Editing a nanobody against a Perkinsus olseni dehydratase

A lone histidine, near the point where a helix gives way to a loop, marks the site studied here on the very-long-chain (3R)-3-hydroxyacyl-CoA dehydratase of Perkinsus olseni. The binder is a nanobody. All structures and binding effects are computed, and none has been tested experimentally.

Target sequence: MALRVSKATQSRWSTSRQMAKPIVRYYLTLYNTVQGLGWAYILHTTLGSPLFTVSPKVLTAMYLFQGLAVLEVLNAAAGIVRSNLLTTIVQVFFRDQVLYLLYRCHSTGIESHGLLPMALAWSLAETIRYPYLALHMSRRAPPALTWLRYSSFLVLYPLGVYGEMRVIYDVLPVVERDHILSVAMPNAFNFSFNYAAFLKFLLFSYPLGLLLQYKHMLRQRARHLGTPTRRH

Starting nanobody: QVQLVESGGGLVQAEGSLRLSCLVSGDADDYYYAGWYRQAPGKQREFVARINMFGRIVYADSVRGRFTISKDNSKKTLYLQMGSLQPEDTAVYYCRLKRYRGYWGQGTQVTVSS

Numbering runs sequentially along each chain and follows no antibody scheme, and the target's histidine is His106. Each design is compared with the parent sequence, meaning the best one so far.

Design 1. Binder Arg50, in CDR2, hydrogen-bonds to the backbone of target Ser107. Does Arg50 to Gly push affinity up or down?

Result: Up, the prediction says, and the edit is kept. Gly50 only grazes Ser107, but binder Tyr33 now meets target Ser107 and Thr108, and binder Tyr37 hydrogen-bonds to the Thr108 backbone. Removing the long side chain may let these neighbors settle closer.

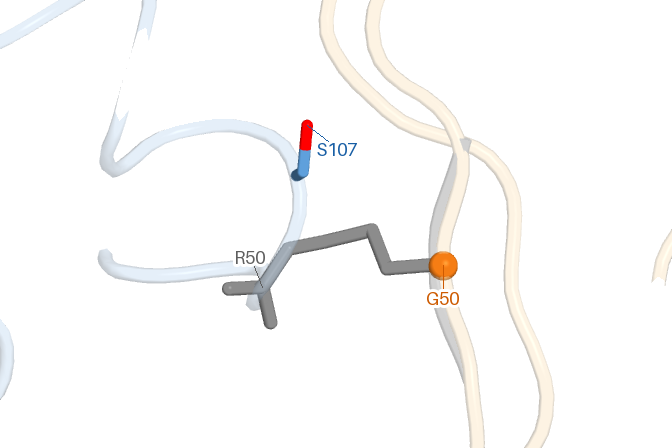
Arg50 to Gly near target Ser107, with the old binder laid onto the new pose, the old side chain gray, the new residue orange and the target blue. Only one of the repeated predictions is pictured each time, with dashes for its possible hydrogen bonds; some don't hold up in repeat predictions, and the text doesn't count them.

Design 2. Binder Lys98, in CDR3, rests against target Glu111. Does Lys98 to Tyr weaken the interaction?

Result: No, the modeled interaction is essentially unaffected, and the parent sequence stays. Tyrosine also lies against Glu111, suggesting that this contact needs no positive charge.

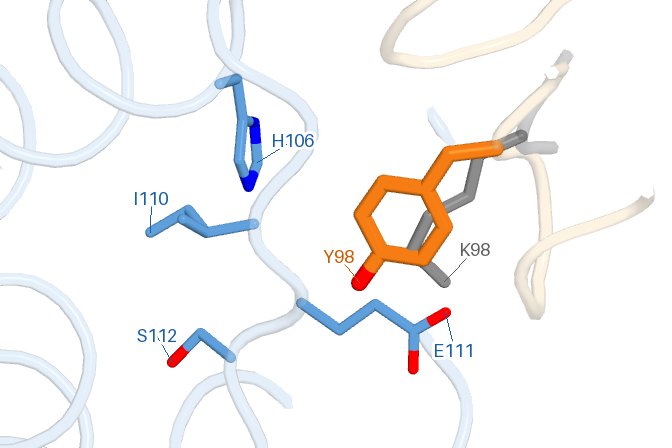
Lys98 to Tyr, with target His106, Ile110, Glu111 and Ser112.

Design 3. Binder Phe54, in CDR2, sits against target Tyr63 and Tyr103. What consequence does Phe54 to Val have for binding?

Result: Predicted binding becomes much weaker, and the nanobody cannot be placed reliably. Valine is hydrophobic, but probably too short to replace a ring between two tyrosines.

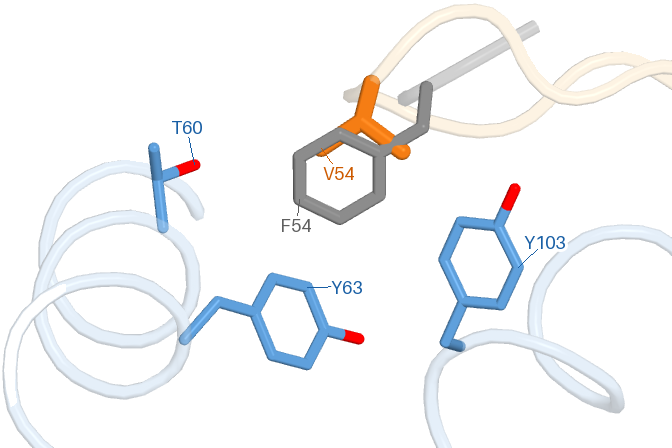
Phe54 to Val, with target Thr60, Tyr63 and Tyr103.

Design 4. Binder Tyr33, in CDR1, lies along target His106 through Gly109. Would you expect Tyr33 to Phe to raise or lower affinity?

Result: Computed affinity rises greatly, and Phe33 joins the parent sequence. The ring still covers Ser107 through Gly109, and binder Lys98 gains a hydrogen bond to the Gly109 backbone. Binder Tyr37 loses its hydrogen bond, and binder Arg96 its salt bridge to target Glu111. Only a hydroxyl is removed, so that group may have been crowded or costly to bury.

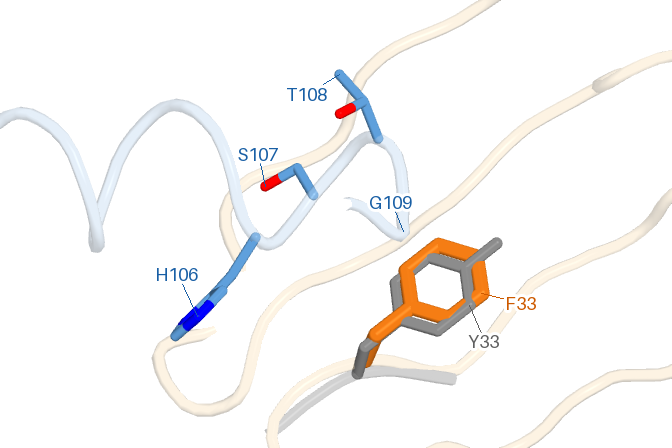
Tyr33 to Phe, with target His106 through Gly109.

Design 5. Binder Phe33 covers target Ser107 through Gly109, binder Ile57 (CDR2) brushes Ser107, and binder Tyr100 (CDR3) meets target Thr53 and Ser55. Do Phe33 to Thr, Ile57 to Tyr and Tyr100 to Arg together weaken the interaction?

Result: Yes, the predicted interaction weakens sharply, leaving no dependable arrangement to inspect. Losing two contacting rings is a plausible cause, but the edits cannot be separated.

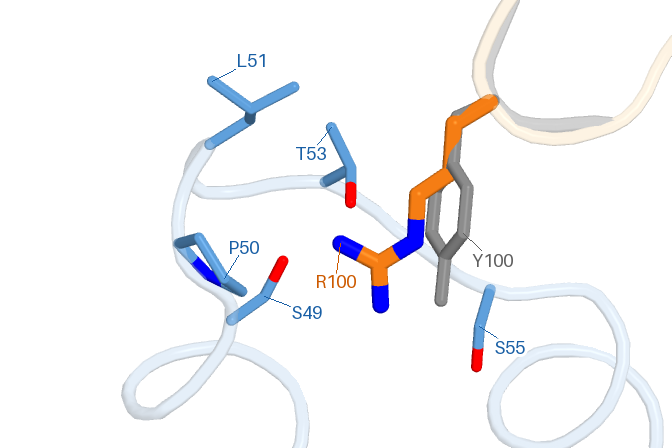
Tyr100 to Arg, with the variant laid onto the earlier pose near target Ser49, Pro50, Leu51, Thr53 and Ser55.

Design 6. Binder Tyr32 (CDR1) hydrogen-bonds to the target's Val54 backbone and touches its Pro56, Leu59, His106 and Leu115. Binder Val58 (CDR2) meets target Ser107 and Thr108, while binder Lys98 contacts target Gly109 and Glu111. What do Tyr32 to Phe, Val58 to Gln and Lys98 to Tyr together do to binding?

Result: Modeled binding becomes stronger, and all three edits carry forward. Phe32 gives up the hydrogen bond but keeps its largely nonpolar surroundings, and Gln58 makes only glancing contact. Tyr98 trades the bond to Gly109 for contact with target His106 and Ile110, still touching Glu111. Binder Tyr37 and Arg96 hydrogen-bond to the backbones of target Thr108 and Gly109, respectively. A better fit around His106 and the loop may explain the gain, though no single edit can claim it.

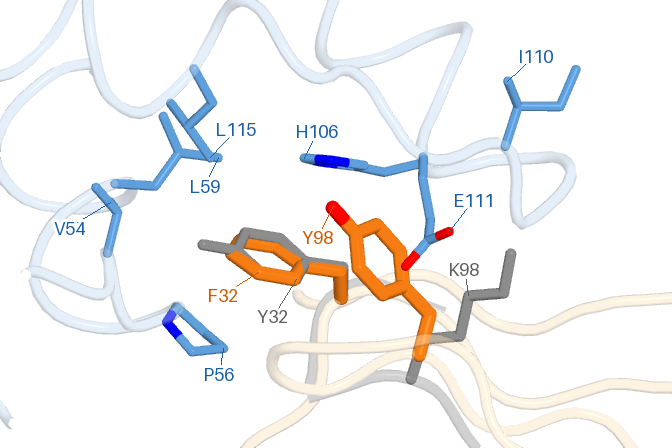
Tyr32 to Phe and Lys98 to Tyr, with target Val54, Pro56, Leu59, His106, Ile110, Glu111 and Leu115.

Design 7. Binder Asp30 (CDR1) touches target Pro56, binder Phe33 covers target His106 through Gly109, and binder Met53 (CDR2) lies along target Pro56, Leu59, Thr60 and Tyr63. Which way does affinity move with Asp30 to Asn, Phe33 to Tyr and Met53 to Phe?

Result: Far down, by prediction, with no trustworthy placement. The restored hydroxyl at position 33 is a suspect, given design 4, although a rigid ring at position 53 could also crowd the target helix.

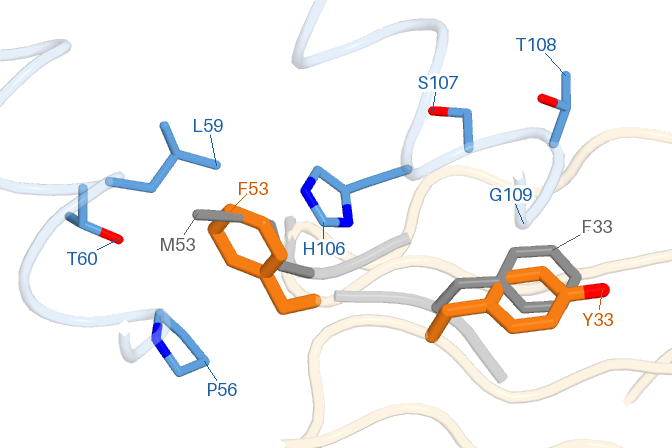
Phe33 to Tyr and Met53 to Phe, with target Pro56, Leu59, Thr60 and His106 through Gly109.

Design 8. Binder Phe33 and Met53 have those same contacts, and the backbone of binder Gly102 (CDR3) hydrogen-bonds to target Glu111. Do Phe33 to Pro, Met53 to Ile and Gly102 to Ala weaken the interaction?

Result: Yes, the computed interaction is far weaker, and its geometry is uncertain. Adding proline and replacing glycine both restrict the backbone, so the binder's loops may be distorted, but no one edit can be blamed.

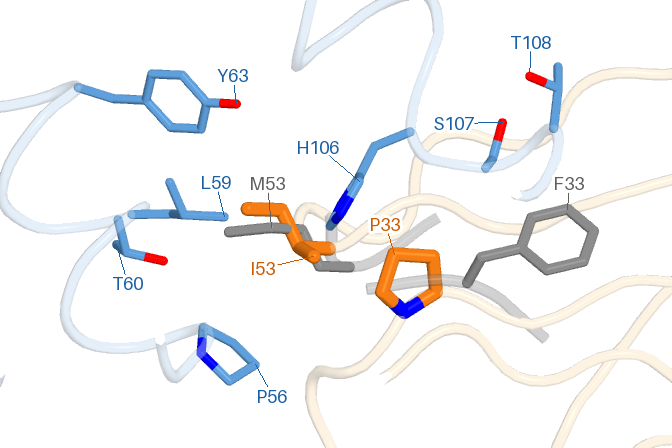
Met53 to Ile and Phe33 to Pro, with target Pro56, Leu59, Thr60, Tyr63 and His106 through Thr108.

Design 9. Binder Phe32 nestles among target Ser55, Pro56, Leu59, His106 and Leu115. How does Phe32 to Glu affect binding?

Result: Binding is predicted to become much weaker, and no convincing complex emerges. A carboxylate is probably expensive to bury beside proline and leucines, and it cannot supply the ring's broad surface.

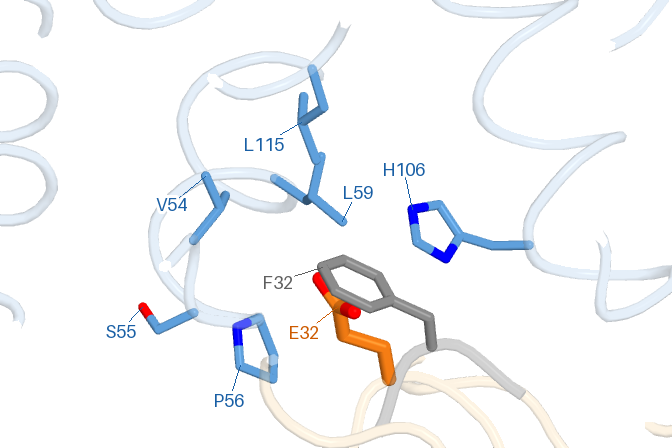
Phe32 to Glu, with target Val54, Ser55, Pro56, Leu59, His106 and Leu115.

Design 10. Binder Gly102 holds target Glu111 through a backbone hydrogen bond. In your view, does Gly102 to Arg push affinity up or down?

Result: Down, in the model. Arg102 forms a salt bridge with Glu111, but the backbone bond disappears and binder Tyr98 leaves target His106. The charge pair apparently fails to repay the disturbance to the fit.

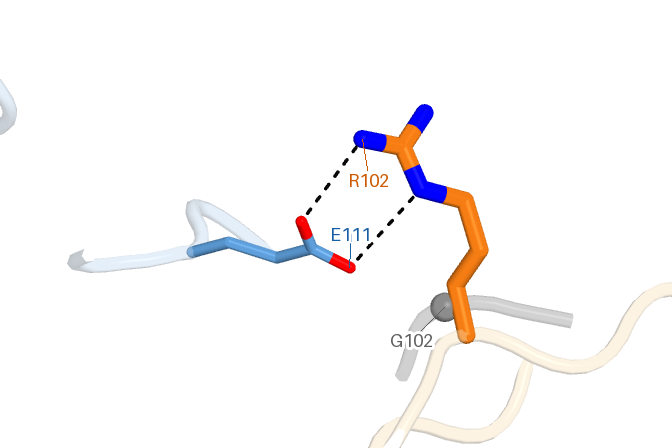
Gly102 to Arg, with target Glu111.

Design 11. Binder Phe54 spans target Tyr63 and Tyr103. Does Phe54 to Pro weaken the interaction?

Result: Yes, the modeled interaction weakens greatly. Proline reaches only Tyr103, and binder Arg56 comes close to target Arg104. Lost aromatic contact and repulsion between the arginines may both contribute.

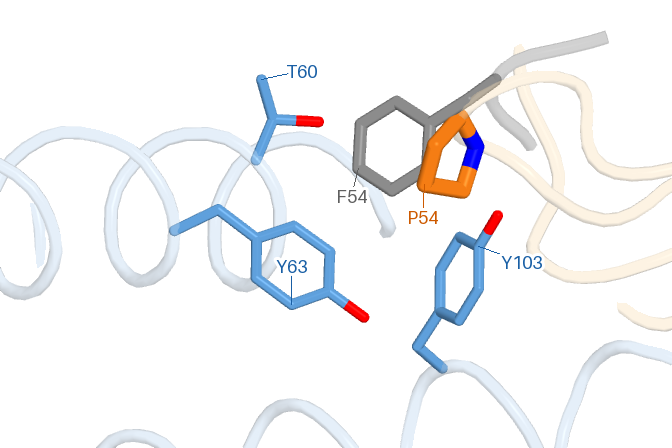
Phe54 to Pro, with target Thr60, Tyr63 and Tyr103.

Design 12. Starting again from binder Phe54 against the two target tyrosines, what consequence does Phe54 to Thr have?

Result: Predicted binding becomes weaker. Threonine hardly reaches target Tyr103, again suggesting that the position needs a large ring. Binder Tyr98 gains a hydrogen bond to the backbone of target Ser112, but the contacts do not clearly explain why threonine costs less than valine did.

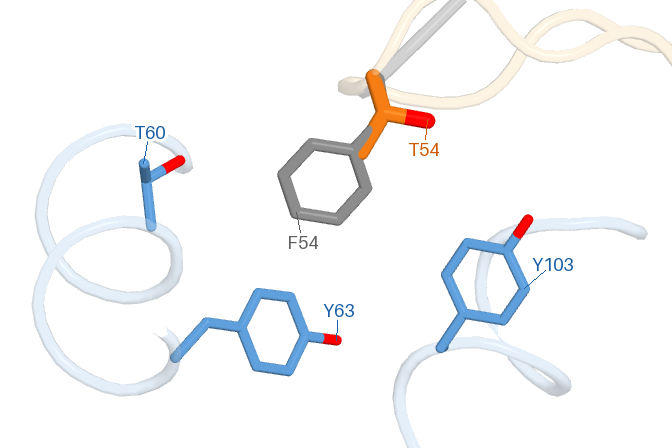
Phe54 to Thr, with target Thr60, Tyr63 and Tyr103.

Design 13. Binder Phe33 covers target His106 through Gly109, binder Asn52 (CDR2) hydrogen-bonds to target Ser107, and binder Tyr98 meets target His106, Ile110 and Glu111. Do Phe33 to Met, Asn52 to Glu and Tyr98 to Gln send affinity up or down?

Result: Computed affinity falls steeply. Met33 retains only Ser107, and Gln98 only Glu111, now with a hydrogen bond. Glu52 hydrogen-bonds to target Tyr103 and Ser107, while binder Tyr37 and Phe47 lose target Thr108. Taken together, the new polar contacts seem a poor exchange for two rings.

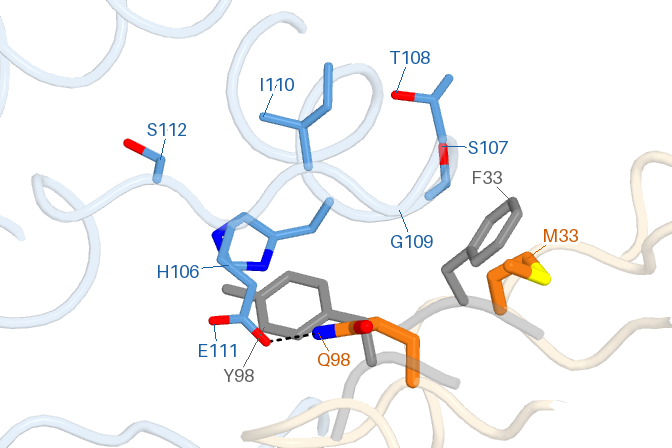
Tyr98 to Gln and Phe33 to Met, with target His106 through Ser112.

Design 14. Binder Phe33 rests on the target stretch from His106 to Gly109. Does Phe33 to Asn weaken the interaction?

Result: Yes, the prediction is far weaker, with no well-defined binding position. A small polar amide probably cannot cover this stretch as a phenyl ring does.

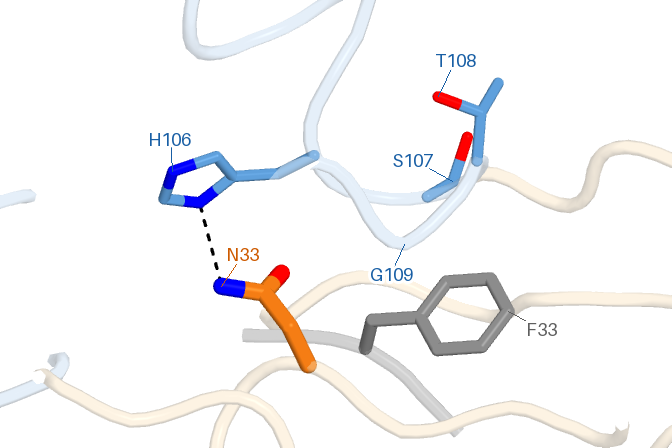
Phe33 to Asn, with target His106 through Gly109.

Design 15. Binder Tyr98 lies against target His106, Ile110 and Glu111. What does Tyr98 to Trp do to binding?

Result: Modeled binding becomes weaker. Tryptophan touches the same residues, but binder Phe33 loses His106 while binder Asn52 gains it. The larger ring may nudge its neighbors into a poorer fit.

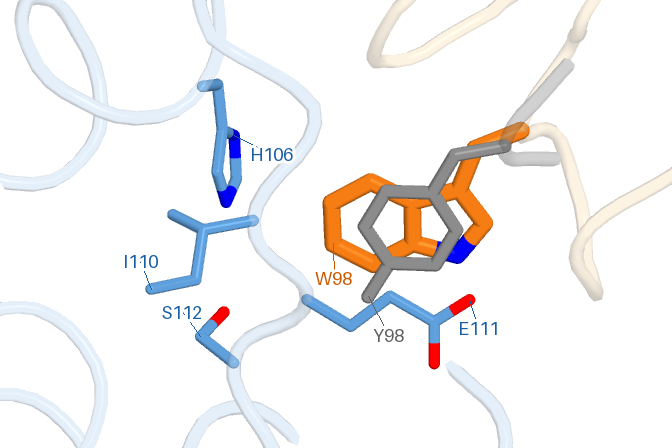
Tyr98 to Trp, with target His106, Ile110, Glu111 and Ser112.

Design 16. Binder Asp30 touches target Pro56. Would you say Asp30 to Val pushes affinity up or down?

Result: Neither direction, it seems from the prediction, so the parent sequence stays. Valine also touches Pro56, suggesting that charge matters little here.

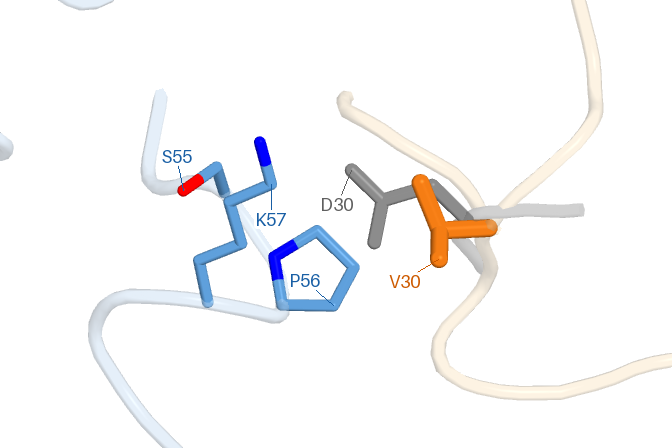
Asp30 to Val, with target Ser55, Pro56 and Lys57.

Design 6 is the best overall, with a confidently modeled interface and far better predicted binding than the start. It carries Tyr32 to Phe, Tyr33 to Phe, Arg50 to Gly, Val58 to Gln and Lys98 to Tyr.

Final nanobody: QVQLVESGGGLVQAEGSLRLSCLVSGDADDYFFAGWYRQAPGKQREFVAGINMFGRIQYADSVRGRFTISKDNSKKTLYLQMGSLQPEDTAVYYCRLYRYRGYWGQGTQVTVSS

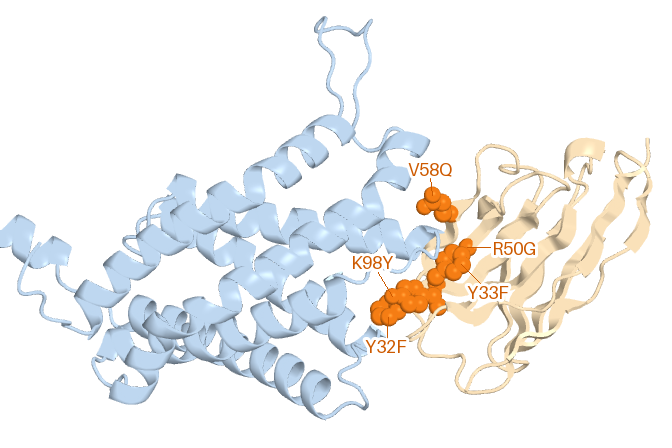
The whole final complex, with the target pale blue, the binder pale orange and side chains that differ from the start as orange spheres.

The predictions favor a binder with well-fitted aromatic rings. They favor phenylalanine at binder position 32 against target Pro56, Leu59, His106 and Leu115, at position 33 along target His106 through Gly109, and at position 54 against target Tyr63 and Tyr103. At binder position 98, tyrosine does better than tryptophan, though alone it only matches lysine. Glycine is preferred to arginine at position 50, probably because it leaves room.

Around these positions, the best model has binder Met53 along the target helix from Pro56 to Tyr63 and binder Tyr100 on the preceding loop. Binder Tyr37, Asn52, Arg96 and Gly102 hydrogen-bond to the target between Ser107 and Glu111, while binder position 30 accepts either aspartate or valine. The predictions argue against a negative charge at binder position 32, a hydroxyl or small polar side chain at 33, small residues at 54, and giving up the backbone bond at 102 for a salt bridge.